Target, a STAS/SEC14 domain-containing protein from Hyphomicrobiales: MLTKIEDLSEDITGFAIHGAMTAEDFQGVLMPALEARNVVGPIRLLLITASDFLGVDGGSAVGGQHFRRSEPLNLQRIALVTANYGFAQAVQMFAMLSHAEVKIFASGQDEQAIAWLEG

Starting nanobody (VHH), numbered sequentially along the chain: EVQLVESGGGLVQPGGSLRLSCAASGFTFSDYPMSWVRQAPGKGLEWVAVISDVFGLIDYVDSVKGRFTISRDNAKKSLYLQMNSLRAEDTAVYYCARAGEGSIDVFDPDAIVRGQGTLVTVSS

Backbone model:
Amino acid sequence: MLTKIEDLSEDITGFAIHGAMTAEDFQGVLMPALEARNVVGPIRLLLITASDFLGVDGGSAVGGQHFRRSEPLNLQRIALVTANYGFAQAVQMFAMLSHAEVKIFASGQDEQAIAWLEG
Amino acid sequence: EVQLVESGGGLVQPGGSLRLSCAASGFTFSDYPMSWVRQAPGKGLEWVAVISDVFGLIDYVDSVKGRFTISRDNAKKSLYLQMNSLRAEDTAVYYCARAGEGSIDVFDPDAIVRGQGTLVTVSS
Repeated sequence: MLTKIEDLSEDITGFAIHGAMTAEDFQGVLMPALEARNVVGPIRLLLITASDFLGVDGGSAVGGQHFRRSEPLNLQRIALVTANYGFAQAVQMFAMLSHAEVKIFASGQDEQAIAWLEG
Repeated sequence: EVQLVESGGGLVQPGGSLRLSCAASGFTFSDYPMSWVRQAPGKGLEWVAVISDVFGLIDYVDSVKGRFTISRDNAKKSLYLQMNSLRAEDTAVYYCARAGEGSIDVFDPDAIVRGQGTLVTVSS
């Protein structure tokens, strides 16, 4: 489940990830928010896995969709705060295919992640 | 302990098809991007395909696009590679792969965990 993080700079879009990350979280919450921000300008994305993060839902079907490098999202930077190595690897792959700069931060480094996105 | 066991390799004529399988254990399979890499005789490791359920991401090296299809079954903890329209240059040992625990670089061949591999020979 994704919840939006409030009180961030206007050009930072942030989400906390609770429990399992599902296909519905990606398609129904994250992507619409990125598309809406993309209309305004370049995207700087903050992702934080919460203390109750359970990983990726292995039962969810993401099927049939392929990331295309020509997608119209203007991602500049992605900061991920997590202790989950598998999820970090997945976010790195997304960043590389999106031509975004990515940095992974340890749990509890939320302020360092925000500072990196701002500066 | 991470274990990856490849199967399904063999001898096939040019234009033929093979389906490779990989059984995974020892880690939370659905969390990780998974990949196929290959090593042709006398060559280094070449990345072939990658799949991640996070963001619905799939990508291929240009030389196999349109011929190979990567897929996974998280309930069975299995990774697959359907190889169609095989060519002599596809001859290689194929490895099921994941990046190592301390690494976030899924494309670094020096930091991958892989199985023993399965040999694919494409020959007349």

Every structure and binding outcome here came from prediction, not measurement.

## Step 1: Tyr32 to Asn

The binder's Tyr32, in CDR1, rested against target Gly86 and Gln89. Judged against the starting design, the Asn variant's predicted hold was far looser. It could not be placed reliably, but Asn was probably too small to cover the surface the ring had covered.

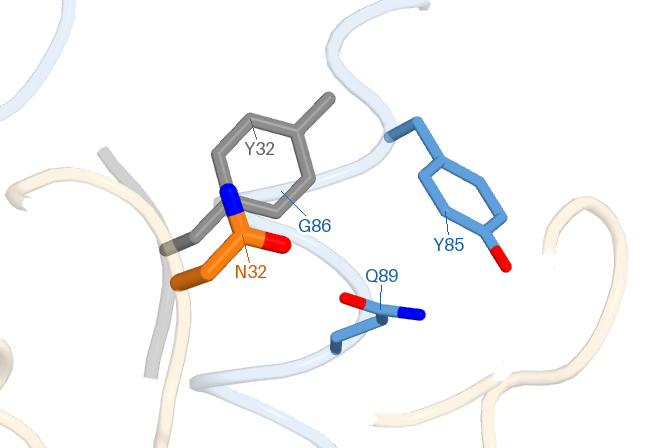
Tyr32 to Asn, with the old side chain gray, the new one orange, and target Tyr85, Gly86 and Gln89 blue. These views use one predicted model apiece and draw its polar contacts as dashes; the discussion ignores those that don't recur across predictions.

## Step 2: Tyr32 to Lys

The same ring, over target Gly86 and Gln89, was swapped for a long, charged Lys. Put simply, this made the binder stick less tightly in the prediction. No dependable pose emerged; a flexible chain may have been a poor substitute for a flat ring.

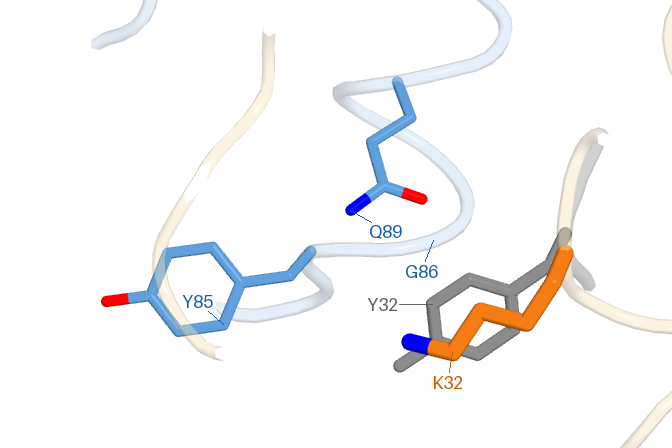
Tyr32 to Lys, beside target Tyr85, Gly86 and Gln89.

## Step 3: Glu101 to Tyr

Glu101, in CDR3, lay against target Tyr85. The computed verdict on Tyr here was strongly detrimental. Without a trustworthy pose, the lost charge and the added bulk could not be told apart as causes.

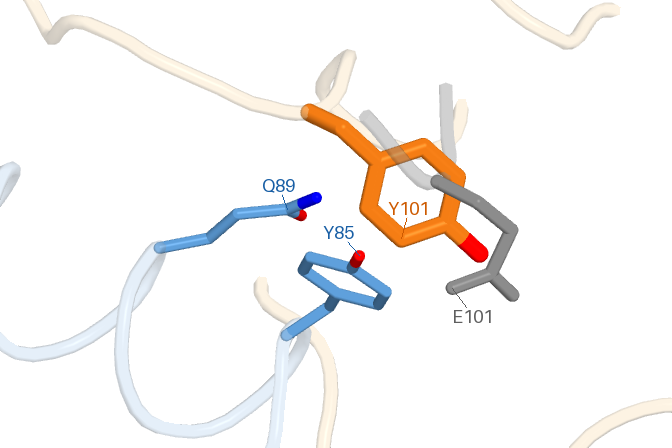
Glu101 to Tyr, laid onto the earlier pose, with target Tyr85 and Gln89.

## Step 4: Ser52 to Arg

Ser52, in CDR2, touched Met93 on a target helix. The binder with Arg was predicted to underperform the current lead, still the starting design, by a wide margin. Its placement was uncertain, but there was probably no room for Arg so close to the helix.

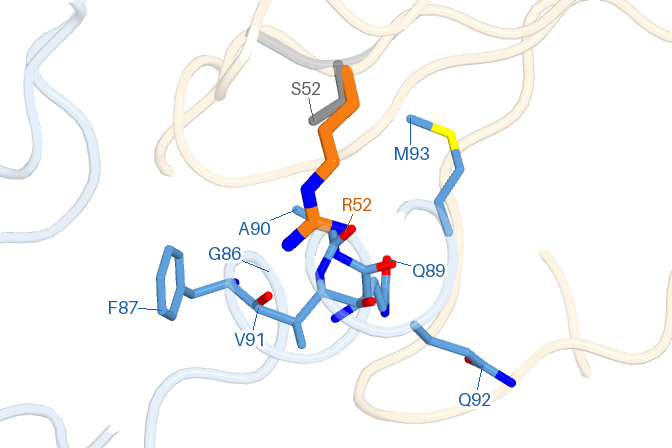
Ser52 to Arg, laid onto the earlier pose, with target residues Gly86 through Met93.

## Step 5: Asp53 to Ile

Asp53, in CDR2, only grazed target Val56 and Val62. With Ile, the modelled grip was much weaker than the current lead's. No clear pose resulted. A branched, nonpolar side chain may have disturbed a loop position that preferred a polar one.

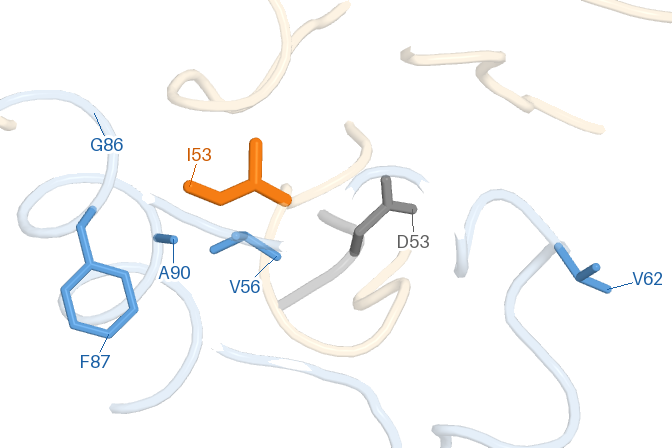
Asp53 to Ile, near target Val56, Val62 and Phe87.

## Step 6: Tyr32 to Leu

Leu replaced the binder's ring that met target Gly86 and Gln89. The swap was expected to make the binder stick less tightly, and it gave no reliable pose. Leu and Lys both cost less than Asn, suggesting that nonpolar bulk partly made up for the missing ring.

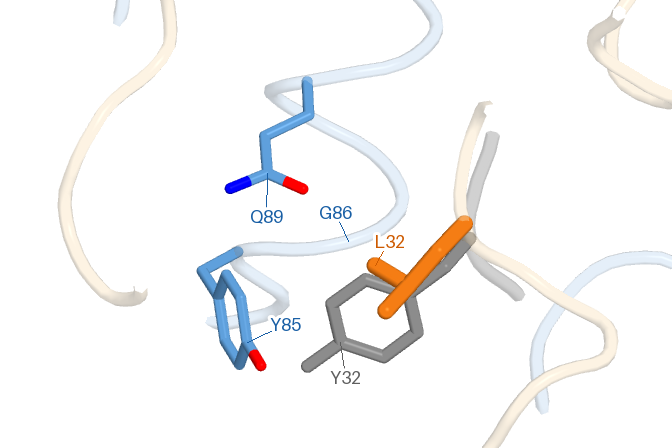
Tyr32 to Leu, beside target Tyr85, Gly86 and Gln89.

## Step 7: Ser103 to Lys

Ser103, in CDR3, hydrogen-bonded to target Gln89 through its backbone. The predicted effect of Lys was inconsequential, and Ser stayed. The bond survived, probably because it did not involve the side chain. New contacts from binder Val54 to target Met21 and binder Phe55 to target Ala90 brought no evident benefit.

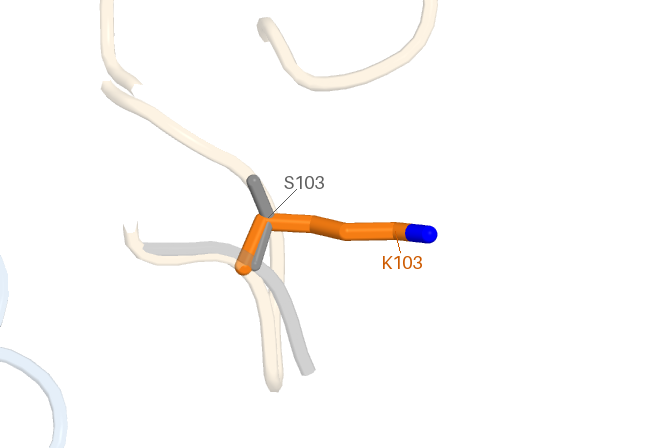
Ser103 to Lys, with no target residue close enough to draw.

## Step 8: Pro33 to Asn

Pro33, in CDR1, sat against target Gln89 and Ala90. The binder with Asn fell far short of the current lead in predicted binding and had no convincing pose. Proline's ring may both have stiffened the loop and fitted compactly against the helix.

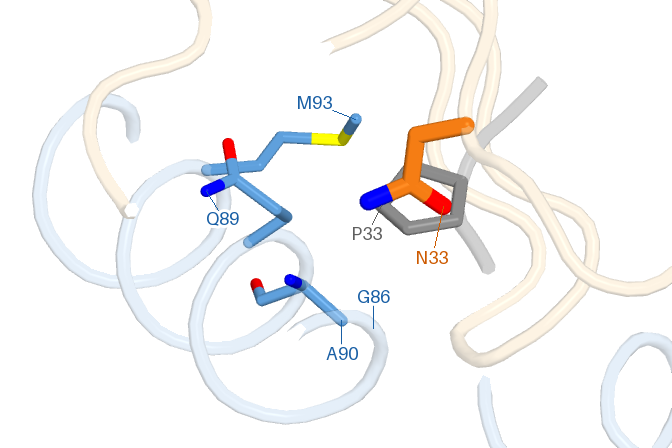
Pro33 to Asn, with target Gly86, Gln89, Ala90 and Met93.

## Step 9: Pro33 to Ile

The same proline, next to target Gln89 and Ala90, became Ile. Compared with the current lead, the computed hold was far looser. The pose was again unresolved, but nonpolar character alone apparently could not replace proline's shape.

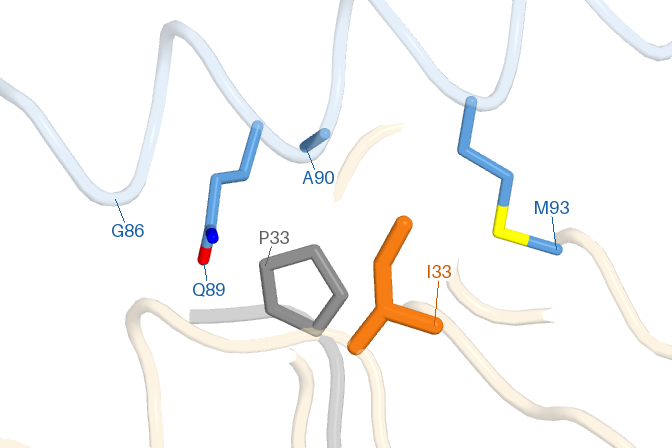
Pro33 to Ile, with target Gly86, Gln89, Ala90 and Met93.

## Step 10: Val54 to Ala

Val54, in CDR2, contacted target Val56, Phe87 and Ala90. Trimming it to Ala made the binder stick more tightly in the prediction, and this variant became the current lead.

Ala54 kept target Val56 and Phe87 but no longer reached Ala90. Elsewhere, binder Tyr32 picked up target Tyr85, and the backbone of binder Ala99 hydrogen-bonded to target Gln89. The smaller side chain may have let the neighbouring loops settle against the helix.

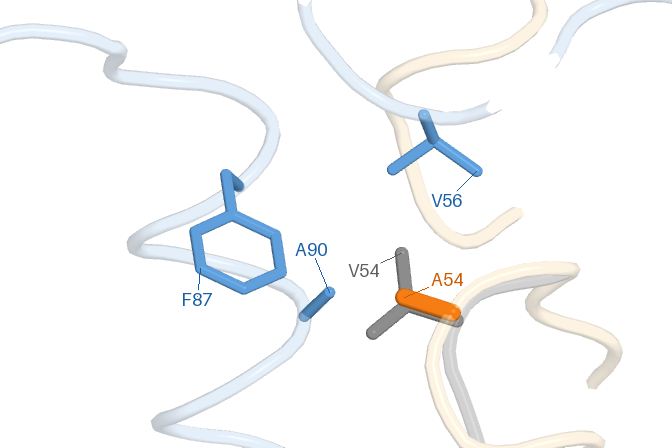
Val54 to Ala, with target Val56, Phe87 and Ala90.

## Step 11: Phe107 to Tyr

Phe107, in CDR3, leaned on target Met96. The computed verdict on Tyr was beneficial, and it was carried forward with Ala54.

The ring still met Met96. Binder Ile104 gained contacts with target Gln89 and the target's own Ile104, while binder Asp31 and Pro33 lost target Gly86 and Met93, respectively. The new hydroxyl showed no hydrogen bond to the target, so the contacts did not clearly explain the gain.

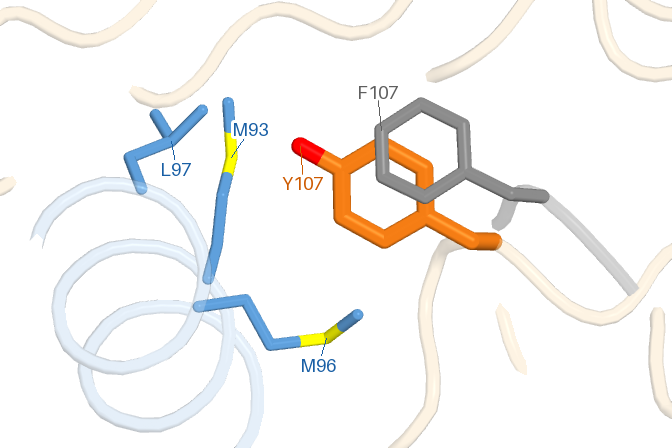
Phe107 to Tyr, with target Met93, Met96 and Leu97.

## Step 12: Ile104 to Val

The binder's Ile104, in CDR3, touched target Ala88, Gln89, Gln92 and Ile104. With Val, the binder matched the current lead in predicted binding, and the swap was not kept. Val retained only Ala88 and Gln92, and binder Leu57 lost target Phe67, suggesting that the missing contacts contributed little.

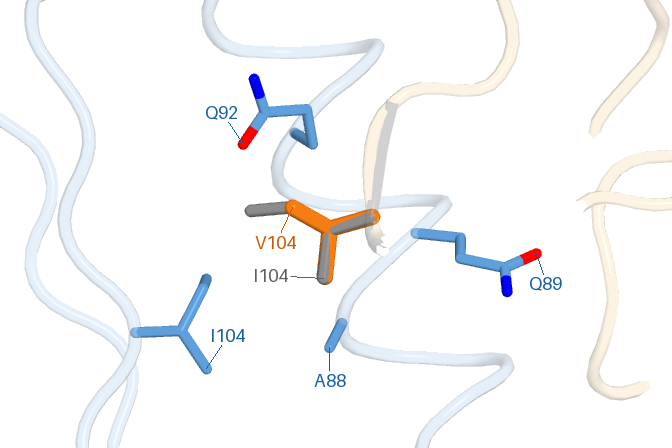
Binder Ile104 to Val, with target Ala88, Gln89, Gln92 and Ile104.

## Step 13: Asp53 to Asn

In the current lead, Asp53 rested on target Gly58. Judged against that design, the Asn variant's predicted hold was firmer, and Asn53 joined Ala54 and Tyr107.

Asn kept Gly58 and also reached target Val62. A neutral amide probably sat more easily than a carboxylate beside this uncharged loop, while preserving the shape and polarity that Ile had removed.

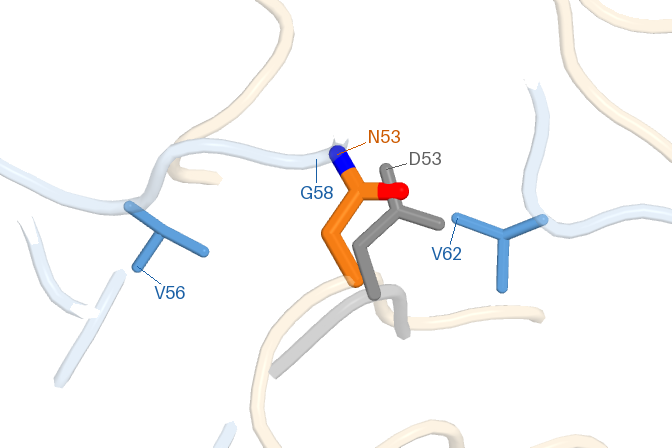
Asp53 to Asn, with target Val56, Gly58 and Val62.

## Step 14: Leu57 to Ile

Leu57, in CDR2, lay on a hydrophobic patch formed by target Met93, Phe94 and Leu97. Put simply, Ile weakened the modelled binding, so Leu stayed.

Ile kept Phe94 and gained target Phe67 but left Met93 and Leu97. Binder Asp31 and Pro33 gained contacts, while binder Ala99 and Ile104 lost some. Branching nearer the backbone probably fitted the patch less well.

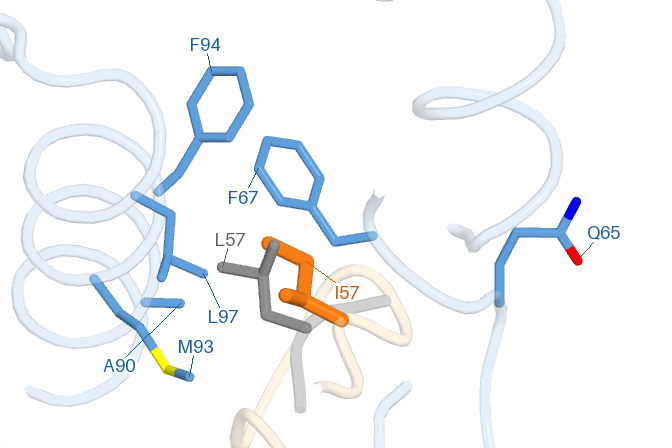
Leu57 to Ile, with target Phe67, Met93, Phe94 and Leu97.

## Step 15: Val106 to Glu

Val106, in CDR3, nestled against target Gln89 and Met93. The predicted effect of Glu was severely detrimental. No credible pose was found, but burying a charge against methionine would likely have been costly.

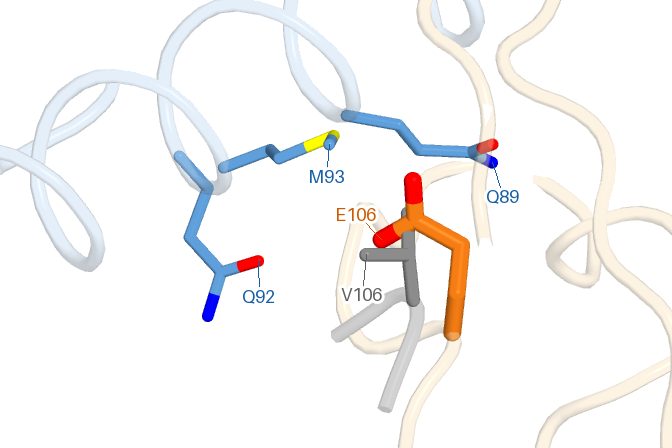
Val106 to Glu, laid onto the earlier pose, with target Gln89, Gln92 and Met93.

## Step 16: Pro33 to His

Pro33 still touched target Gln89 and Ala90. The binder with His was predicted to underperform the current lead, and Pro stayed.

His hydrogen-bonded to the backbone of target Gln89 and contacted Gln89 and Met93, but the binder shifted. Gains elsewhere included a bond from binder Asn53 to the backbone of target Gly86. However, binder Ser30 and Asp31 lost their bonds to the backbone of target Val56, and Asp31 lost its bond to target Asn84. Those losses probably outweighed the gains.

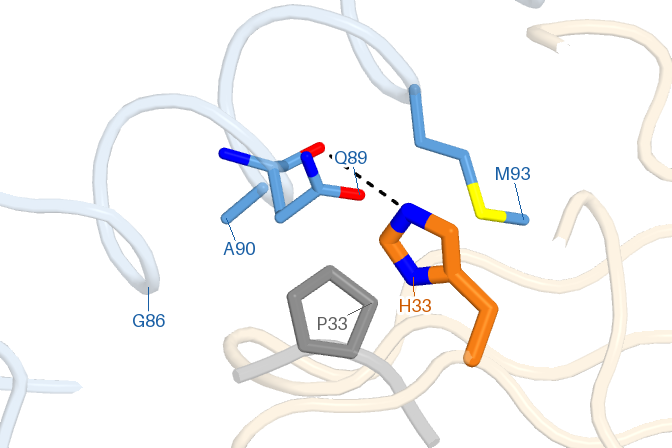
Pro33 to His, with target Gly86, Gln89, Ala90 and Met93.

## The resulting design

The best design carried Asp53 to Asn, Val54 to Ala and Phe107 to Tyr. Its predicted binding was far better than the starting design's, and its interface was modelled with moderate confidence.

Final sequence: EVQLVESGGGLVQPGGSLRLSCAASGFTFSDYPMSWVRQAPGKGLEWVAVISNAFGLIDYVDSVKGRFTISRDNAKKSLYLQMNSLRAEDTAVYYCARAGEGSIDVYDPDAIVRGQGTLVTVSS

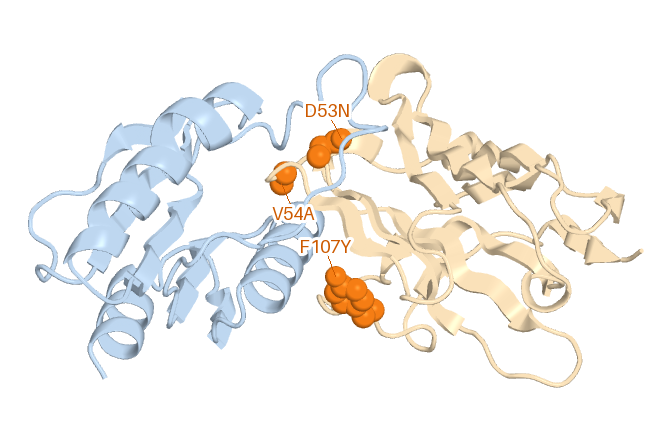
The final complex, with the target pale blue, the binder pale orange and the changed side chains as orange spheres.

## What this target wants

The predictions favored close, mostly nonpolar packing along the target helix from Tyr85 to Leu97. On the binder, that meant an aromatic Tyr32, a rigid Pro33, Leu rather than Ile at 57, a hydrophobic Val106 and Tyr rather than Phe at 107. Beside the target loop from Val56 to Val62, they favored a neutral, polar Asn53 and a small Ala54. Binder Ser30 and Asp31 supplied hydrogen bonds, and Phe55 sat in a hydrophobic cluster including target Phe26, Leu30 and Phe94, though these binder positions were never varied.

Lys103 and Val104 were tolerated without predicted gain. The predictions argued against Arg at binder position 52, Ile at 53, Tyr at 101, Glu at 106, and every replacement tried for Tyr32 or Pro33.